Client: The target is the DUF4625 domain-containing protein from the Bacteroidota/Chlorobiota group.

Target sequence: MKKPLSFIFLFASLVFLAGCSEEERVFEITKTEVFPMLIDSTTQQWEINIPIIVKGYSENRDGEQYVRKVMFKVELITPDGKKADTFEELDTATEEESKPDTKMDVQFYVQPADSGEYTAKISITDEFTKKTITKDQKFKVR

Starting nanobody, numbered sequentially: QVQLQESGGGLVQAGGSLRLSCAASGSKKYRNTMGWYRQAPGKQREFVAISTSKGPYVAGSVKGRFTISRDNAKNTVYLQMNSLEPEDTAVYYCNVFVGFRKYWGQGTQVTVSA

Structure prediction before any mutation:
Amino acid sequence: MKKPLSFIFLFASLVFLAGCSEEERVFEITKTEVFPMLIDSTTQQWEINIPIIVKGYSENRDGEQYVRKVMFKVELITPDGKKADTFEELDTATEEESKPDTKMDVQFYVQPADSGEYTAKISITDEFTKKTITKDQKFKVR
Amino acid sequence: QVQLQESGGGLVQAGGSLRLSCAASGSKKYRNTMGWYRQAPGKQREFVAISTSKGPYVAGSVKGRFTISRDNAKNTVYLQMNSLEPEDTAVYYCNVFVGFRKYWGQGTQVTVSA
């Protein structure tokens, strides 16, 4: 099977200042999307995949190593406004090199899927600074 | 990038057993859901089983005969296939959804003779 890859974004809009300054660090969600996937049509079992990429979190130094501590929380809200499920996972890691971003693959399972619009309420906290960023994503399963 | 390698397929008589393995490799470790699908000649690819954080899910047509399990330390998922029937003859594919896409293995042939 051959799968063509989308064109790489070729334009960089970064402005580098003379004197080797880097862009000011911004704690943000750089990419996230919702991918509902039917698992079993008989039972209407669905898997909802929500990858999240984050940059700008703190990296504390531990000797020559870099430590991050980032909490990922996602609440799944049904079309009628109820909390169906919650994902919580702490991304804590010690790395040999600074990492420009980190990611979390969030998954939910619903059976049967409600018709109508769900909301994924994303909250991401940098546990060193206690700053929280949020994003809501609306989607339909069926 | 994630690379998936299936193994353990082969020819078996009806009523027999096989155990399939799928090892995930690549530049990054993932704790994502891994699953098995199959495609018989002239048919659409169909769900067989997945291993999730909430437990295993198995298609109704193979429930009670197939069991999925996972070794997180090896990033490997297994499909134990018991009481095999000729209708189970197919290419079995491992998959995982990581980041923003699905990744598929090349598949392993399972052939069940009468």

Consultant: Every structure and outcome here is computed, and none rests on measured binding.

Client: What happens with the nanobody's CDR3 mutations F97->L and F100->L? F97 rests on target F35, M37 and N49, and F100 on target K31, T32, E33, F35, P51 and I53.

Consultant: Computed binding goes down. The pose shifts, L97 moves to target Q107, and L100 to target N49, P51 and D105. Both leucines leave F35, perhaps too small to replace the rings.

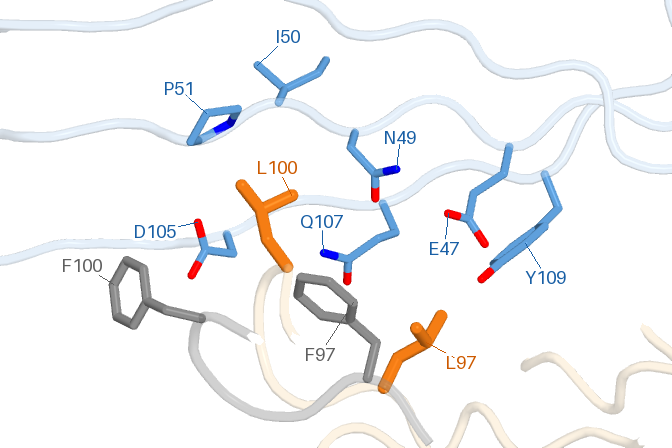
F97->L and F100->L near target N49, P51, D105 and Q107, with old side chains gray, new ones orange and target residues blue. Only one of the repeated predictions is pictured each time, with dashes for its possible hydrogen bonds; the text counts only contacts that most of the models share.

Client: And F100->L alone, at that ring's patch around target F35 and P51?

Consultant: Computed binding drops sharply, and no reliable pose emerges. The broad, flat ring probably anchors the loop in a way leucine cannot.

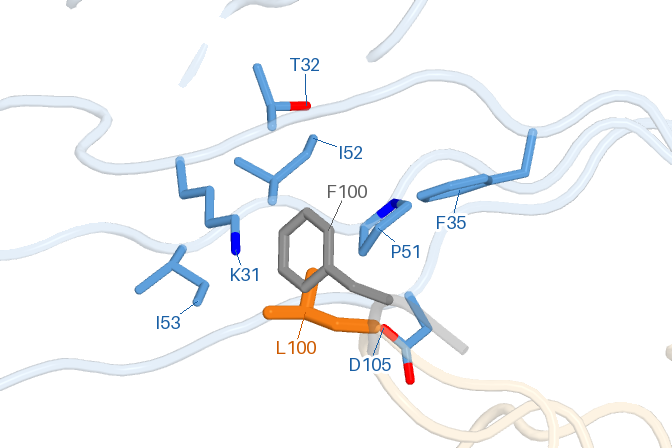
F100->L, overlaid on the earlier pose, near target K31, F35, P51 and I53.

Client: What about I50->T in CDR2, where the isoleucine touches target I39?

Consultant: Computed binding holds about level, so the starting design remains the incumbent. T50 meets target Y109 instead, suggesting that this position tolerates a small polar group.

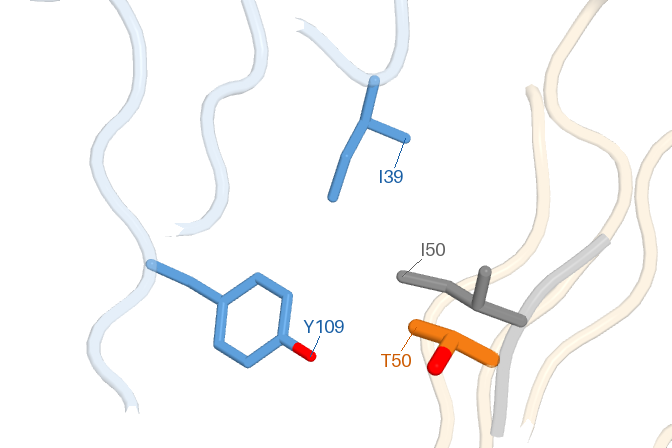
I50->T with target I39 and Y109.

Client: Take I50->V with F97->R, changing the residues against target I39 and the F35 patch.

Consultant: Computed binding falls steeply, leaving no trustworthy pose. A charge may sit badly beside target F35 and M37, though neither mutation is isolated.

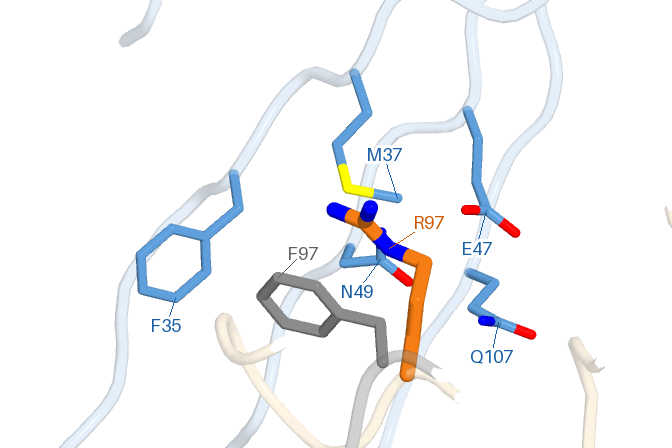
F97->R, overlaid on the earlier pose, near target F35, M37, E47 and N49.

Client: How do T33->S and F97->M fare? T33, in CDR1, hydrogen-bonds to target E47, Q107 and Y109, while F97 covers target F35, M37 and N49.

Consultant: Down goes computed binding. The pose moves, both new residues only graze the target, and binder N32 loses target D105. Removing the ring may unseat the nanobody, but the serine could contribute.

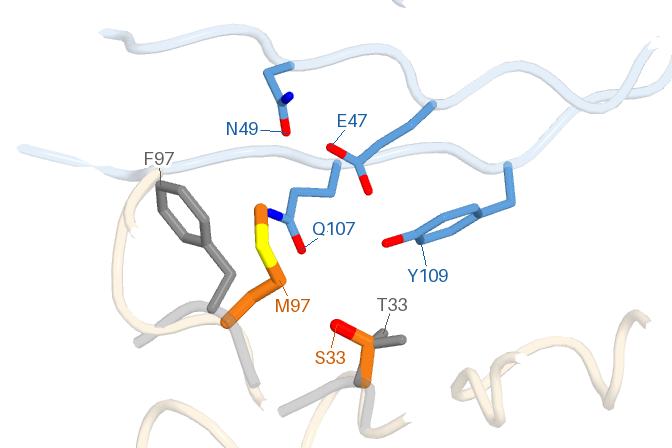
F97->M and T33->S near target E47, N49, Q107 and Y109.

Client: And F100->I, replacing the ring against target F35, P51 and I53?

Consultant: Computed binding goes far down, without a dependable pose. As with leucine, greasiness alone seems insufficient, which points to the ring's size and shape.

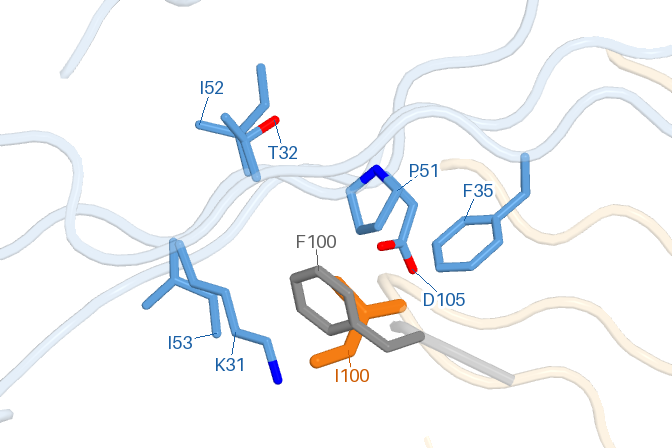
F100->I, overlaid on the earlier pose, near target K31, F35, P51 and I53.

Client: Next come Y57->V and G99->N. Y57, in CDR2, leans on target Q45, and the backbone of G99, in CDR3, hydrogen-bonds to target D105.

Consultant: Computed binding goes up, making this mutant the incumbent. V57 touches target Q45 and Y109, N99 hydrogen-bonds to target K103, and binder I50 trades target I39 for Y109. A compact valine may fit better, or the amide may add a useful bond; the credit cannot be divided.

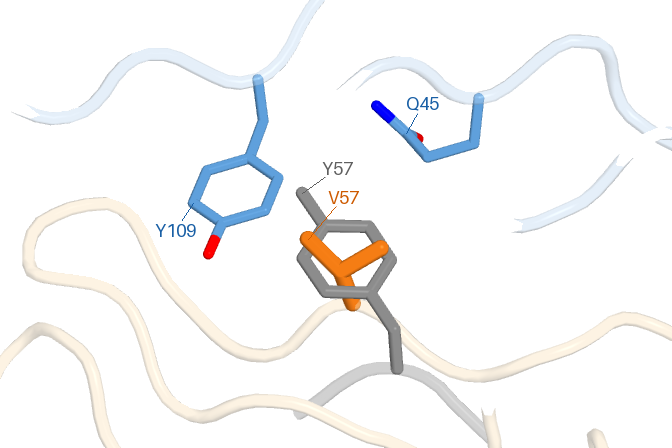
Y57->V with target Q45 and Y109.

Client: What of V57->F with V98->I? V57 lies against target Q45 and Y109, and V98, in CDR3, just brushes target D105.

Consultant: This mutant's computed binding is much lower. F57 keeps Q45 but loses Y109, while I98 still only brushes D105. Bulk at 57 may disturb the fit, though the isoleucine could also matter.

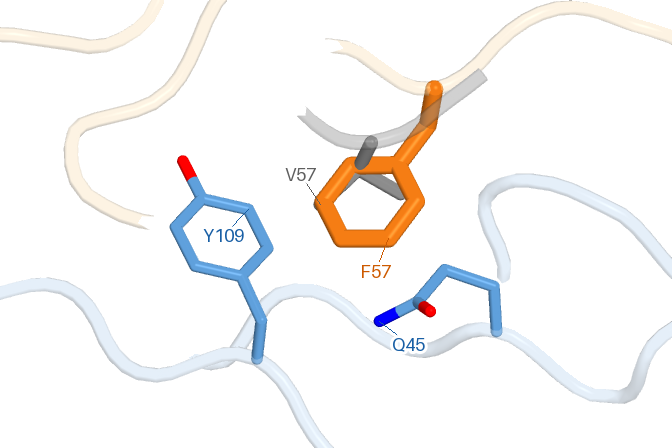
V57->F with target Q45 and Y109.

Client: And K102->R in CDR3? In the incumbent, that lysine touches target M37 and forms a salt bridge with target E47.

Consultant: Computed binding rises, and the arginine is carried forward. It keeps the salt bridge, and binder N99 gains a backbone hydrogen bond to target D105. Arginine's broad charged tip may engage the carboxylate better.

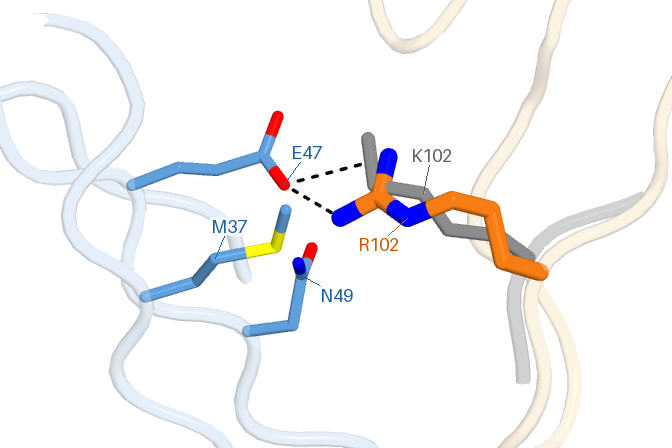
K102->R with target M37, E47 and N49.

Client: What does F100->Y do where the ring spans target K31, T32, E33, F35, P51 and I53?

Consultant: It lowers computed binding. Tyrosine hydrogen-bonds to the target backbone at K31 and P51, but loses contact with T32 and E33. Those bonds may not repay the cost of burying a hydroxyl.

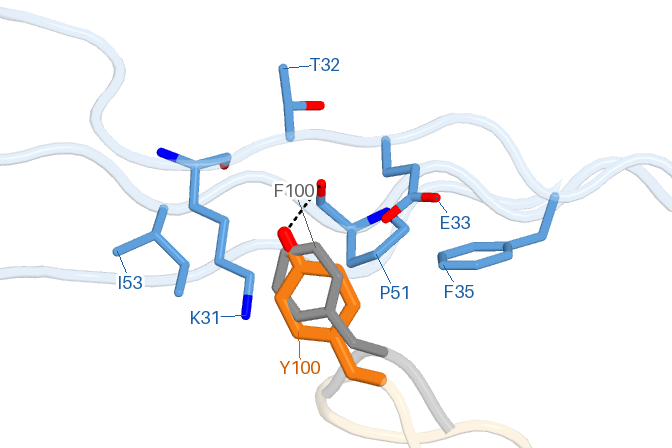
F100->Y with target K31, T32, E33, F35, P51 and I53.

Client: Consider K54->V in CDR2. The lysine forms a salt bridge with target D85 and hydrogen-bonds to the backbone of target T86.

Consultant: There is a large fall in computed binding. V54 finds no lasting partner, and binder G60 loses its backbone bond to target D40. This acidic spot appears to need reach and positive charge, and valine has neither.

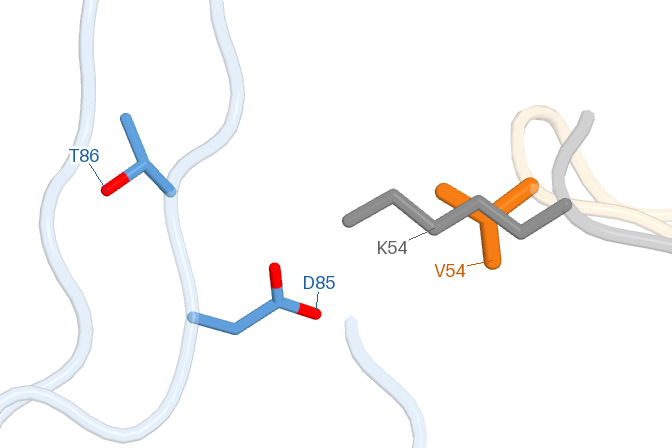
K54->V with target D85 and T86.

Client: What about T33->S alone? In the incumbent, T33 simply rests against target Q107.

Consultant: Computed binding climbs, and this becomes the incumbent. S33 hydrogen-bonds to Q107 through both backbone and side chain, and touches target Y109. Shedding the methyl may let it settle closer. The earlier loss with serine may therefore reflect F97->M or the different background.

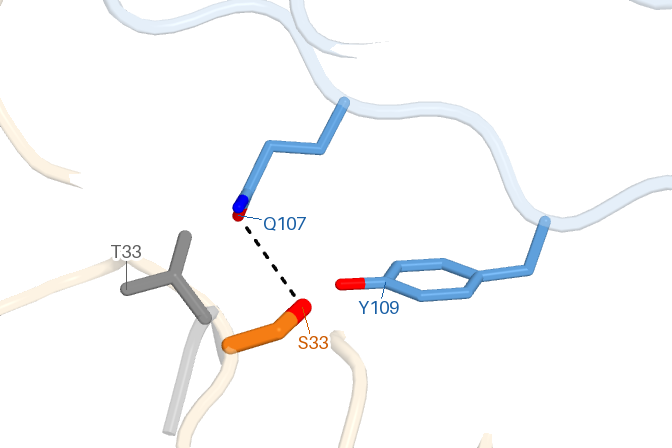
T33->S with target Q107 and Y109.

Client: And A59->F in CDR2, where the alanine scarcely reaches target D40?

Consultant: Computed binding goes down heavily. F59 presses against D40, but binder G60 loses its backbone bond to that residue and binder V57 leaves target Q45. The ring probably wedges this edge apart.

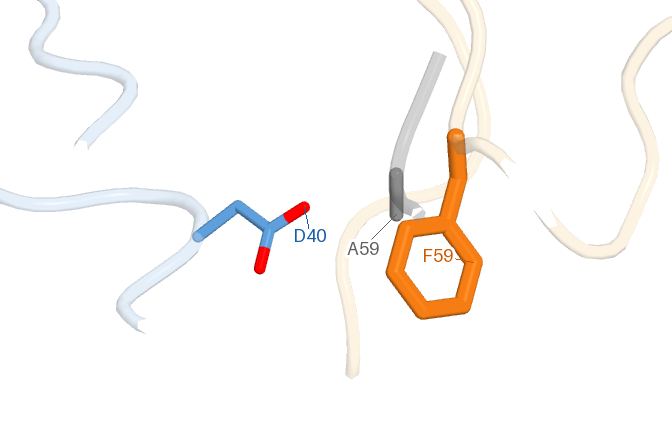
A59->F with target D40.

Client: How about I50->D with F97->L? I50 now sits on target Y109, and F97 on target F35, N49 and P51.

Consultant: A steep decline in computed binding follows. The pose shifts, and D50 hydrogen-bonds to Y109 but lies near the like-charged target E47. L97 slides to target D105 and Q107. Repulsion and loss of the ring are both plausible causes.

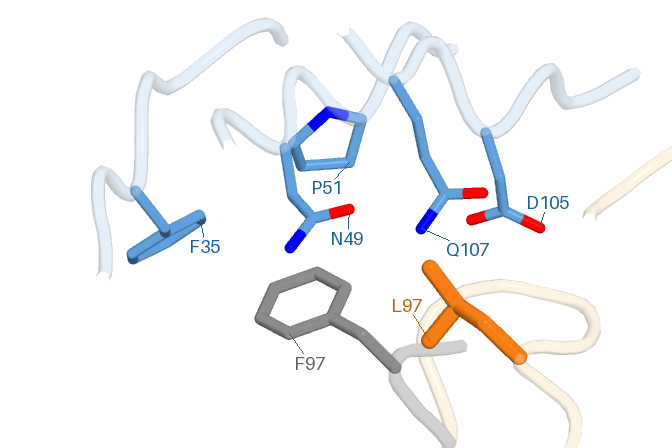
F97->L with target F35, N49, P51, D105 and Q107.

Client: Take T52->V with V98->K. T52, in CDR2, contacts target Y109, and V98 skims target D105.

Consultant: Computed binding goes down. V52 keeps Y109, and K98 still only skims D105, forming no salt bridge. The contacts do not explain the loss.

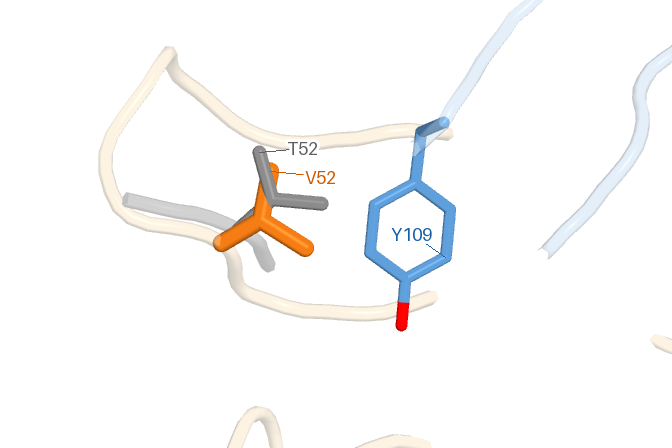
T52->V with target Y109.

Client: And K29->P in CDR1, where the lysine has no regular partner on the target?

Consultant: Computed binding is essentially unchanged, and the incumbent stays. Proline makes no lasting contact either, so this position probably lies outside the interface.

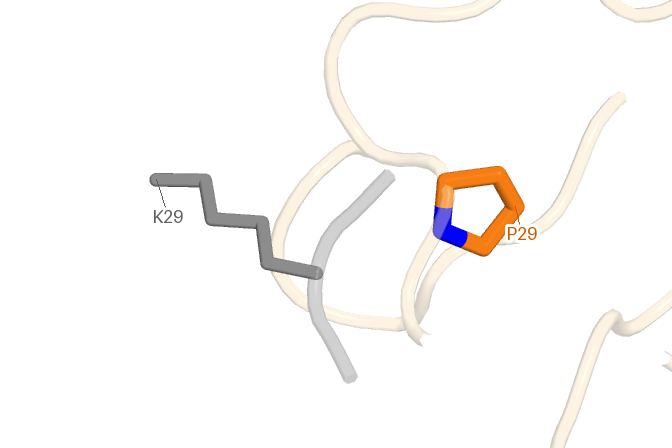
K29->P, with no target residue near enough to draw.

Client: Which design is best overall?

Consultant: The one carrying T33->S, Y57->V, G99->N and K102->R. Its computed binding is far above the start's, and its interface is predicted with confidence.

Final sequence: QVQLQESGGGLVQAGGSLRLSCAASGSKKYRNSMGWYRQAPGKQREFVAISTSKGPVVAGSVKGRFTISRDNAKNTVYLQMNSLEPEDTAVYYCNVFVNFRRYWGQGTQVTVSA

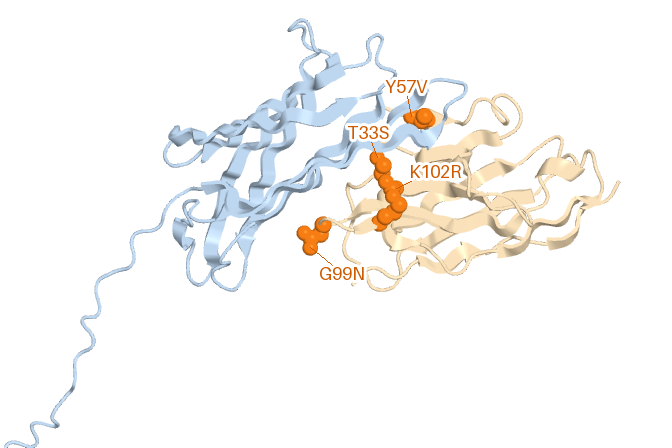
The whole final complex, with the target pale blue, the nanobody pale orange and side chains that differ from the start as orange spheres.

Client: So what does this target want from a binder?

Consultant: The predictions favor phenylalanine at binder 100, against target F35, P51 and I53, where leucine, isoleucine and tyrosine all fare worse. They also favor keeping F97 beside it, although it is only ever replaced alongside another mutation.

Around these rings, they favor positive side chains facing the target's acids: K54 at D85 and R102 at E47, with the untested R31 at E89. Along target Q107 and Y109, they favor modest, uncharged side chains, with serine at binder 33 and isoleucine or threonine at 50. Binder V57, near target Q45, and N99, near target K103 and D105, are supported as a pair.

They argue against removing the rings, stripping the charge from binder 54 or crowding target D40 from binder 59. Less certainly, they also disfavor bulk at binder 57 and an acid at 50, close to target E47.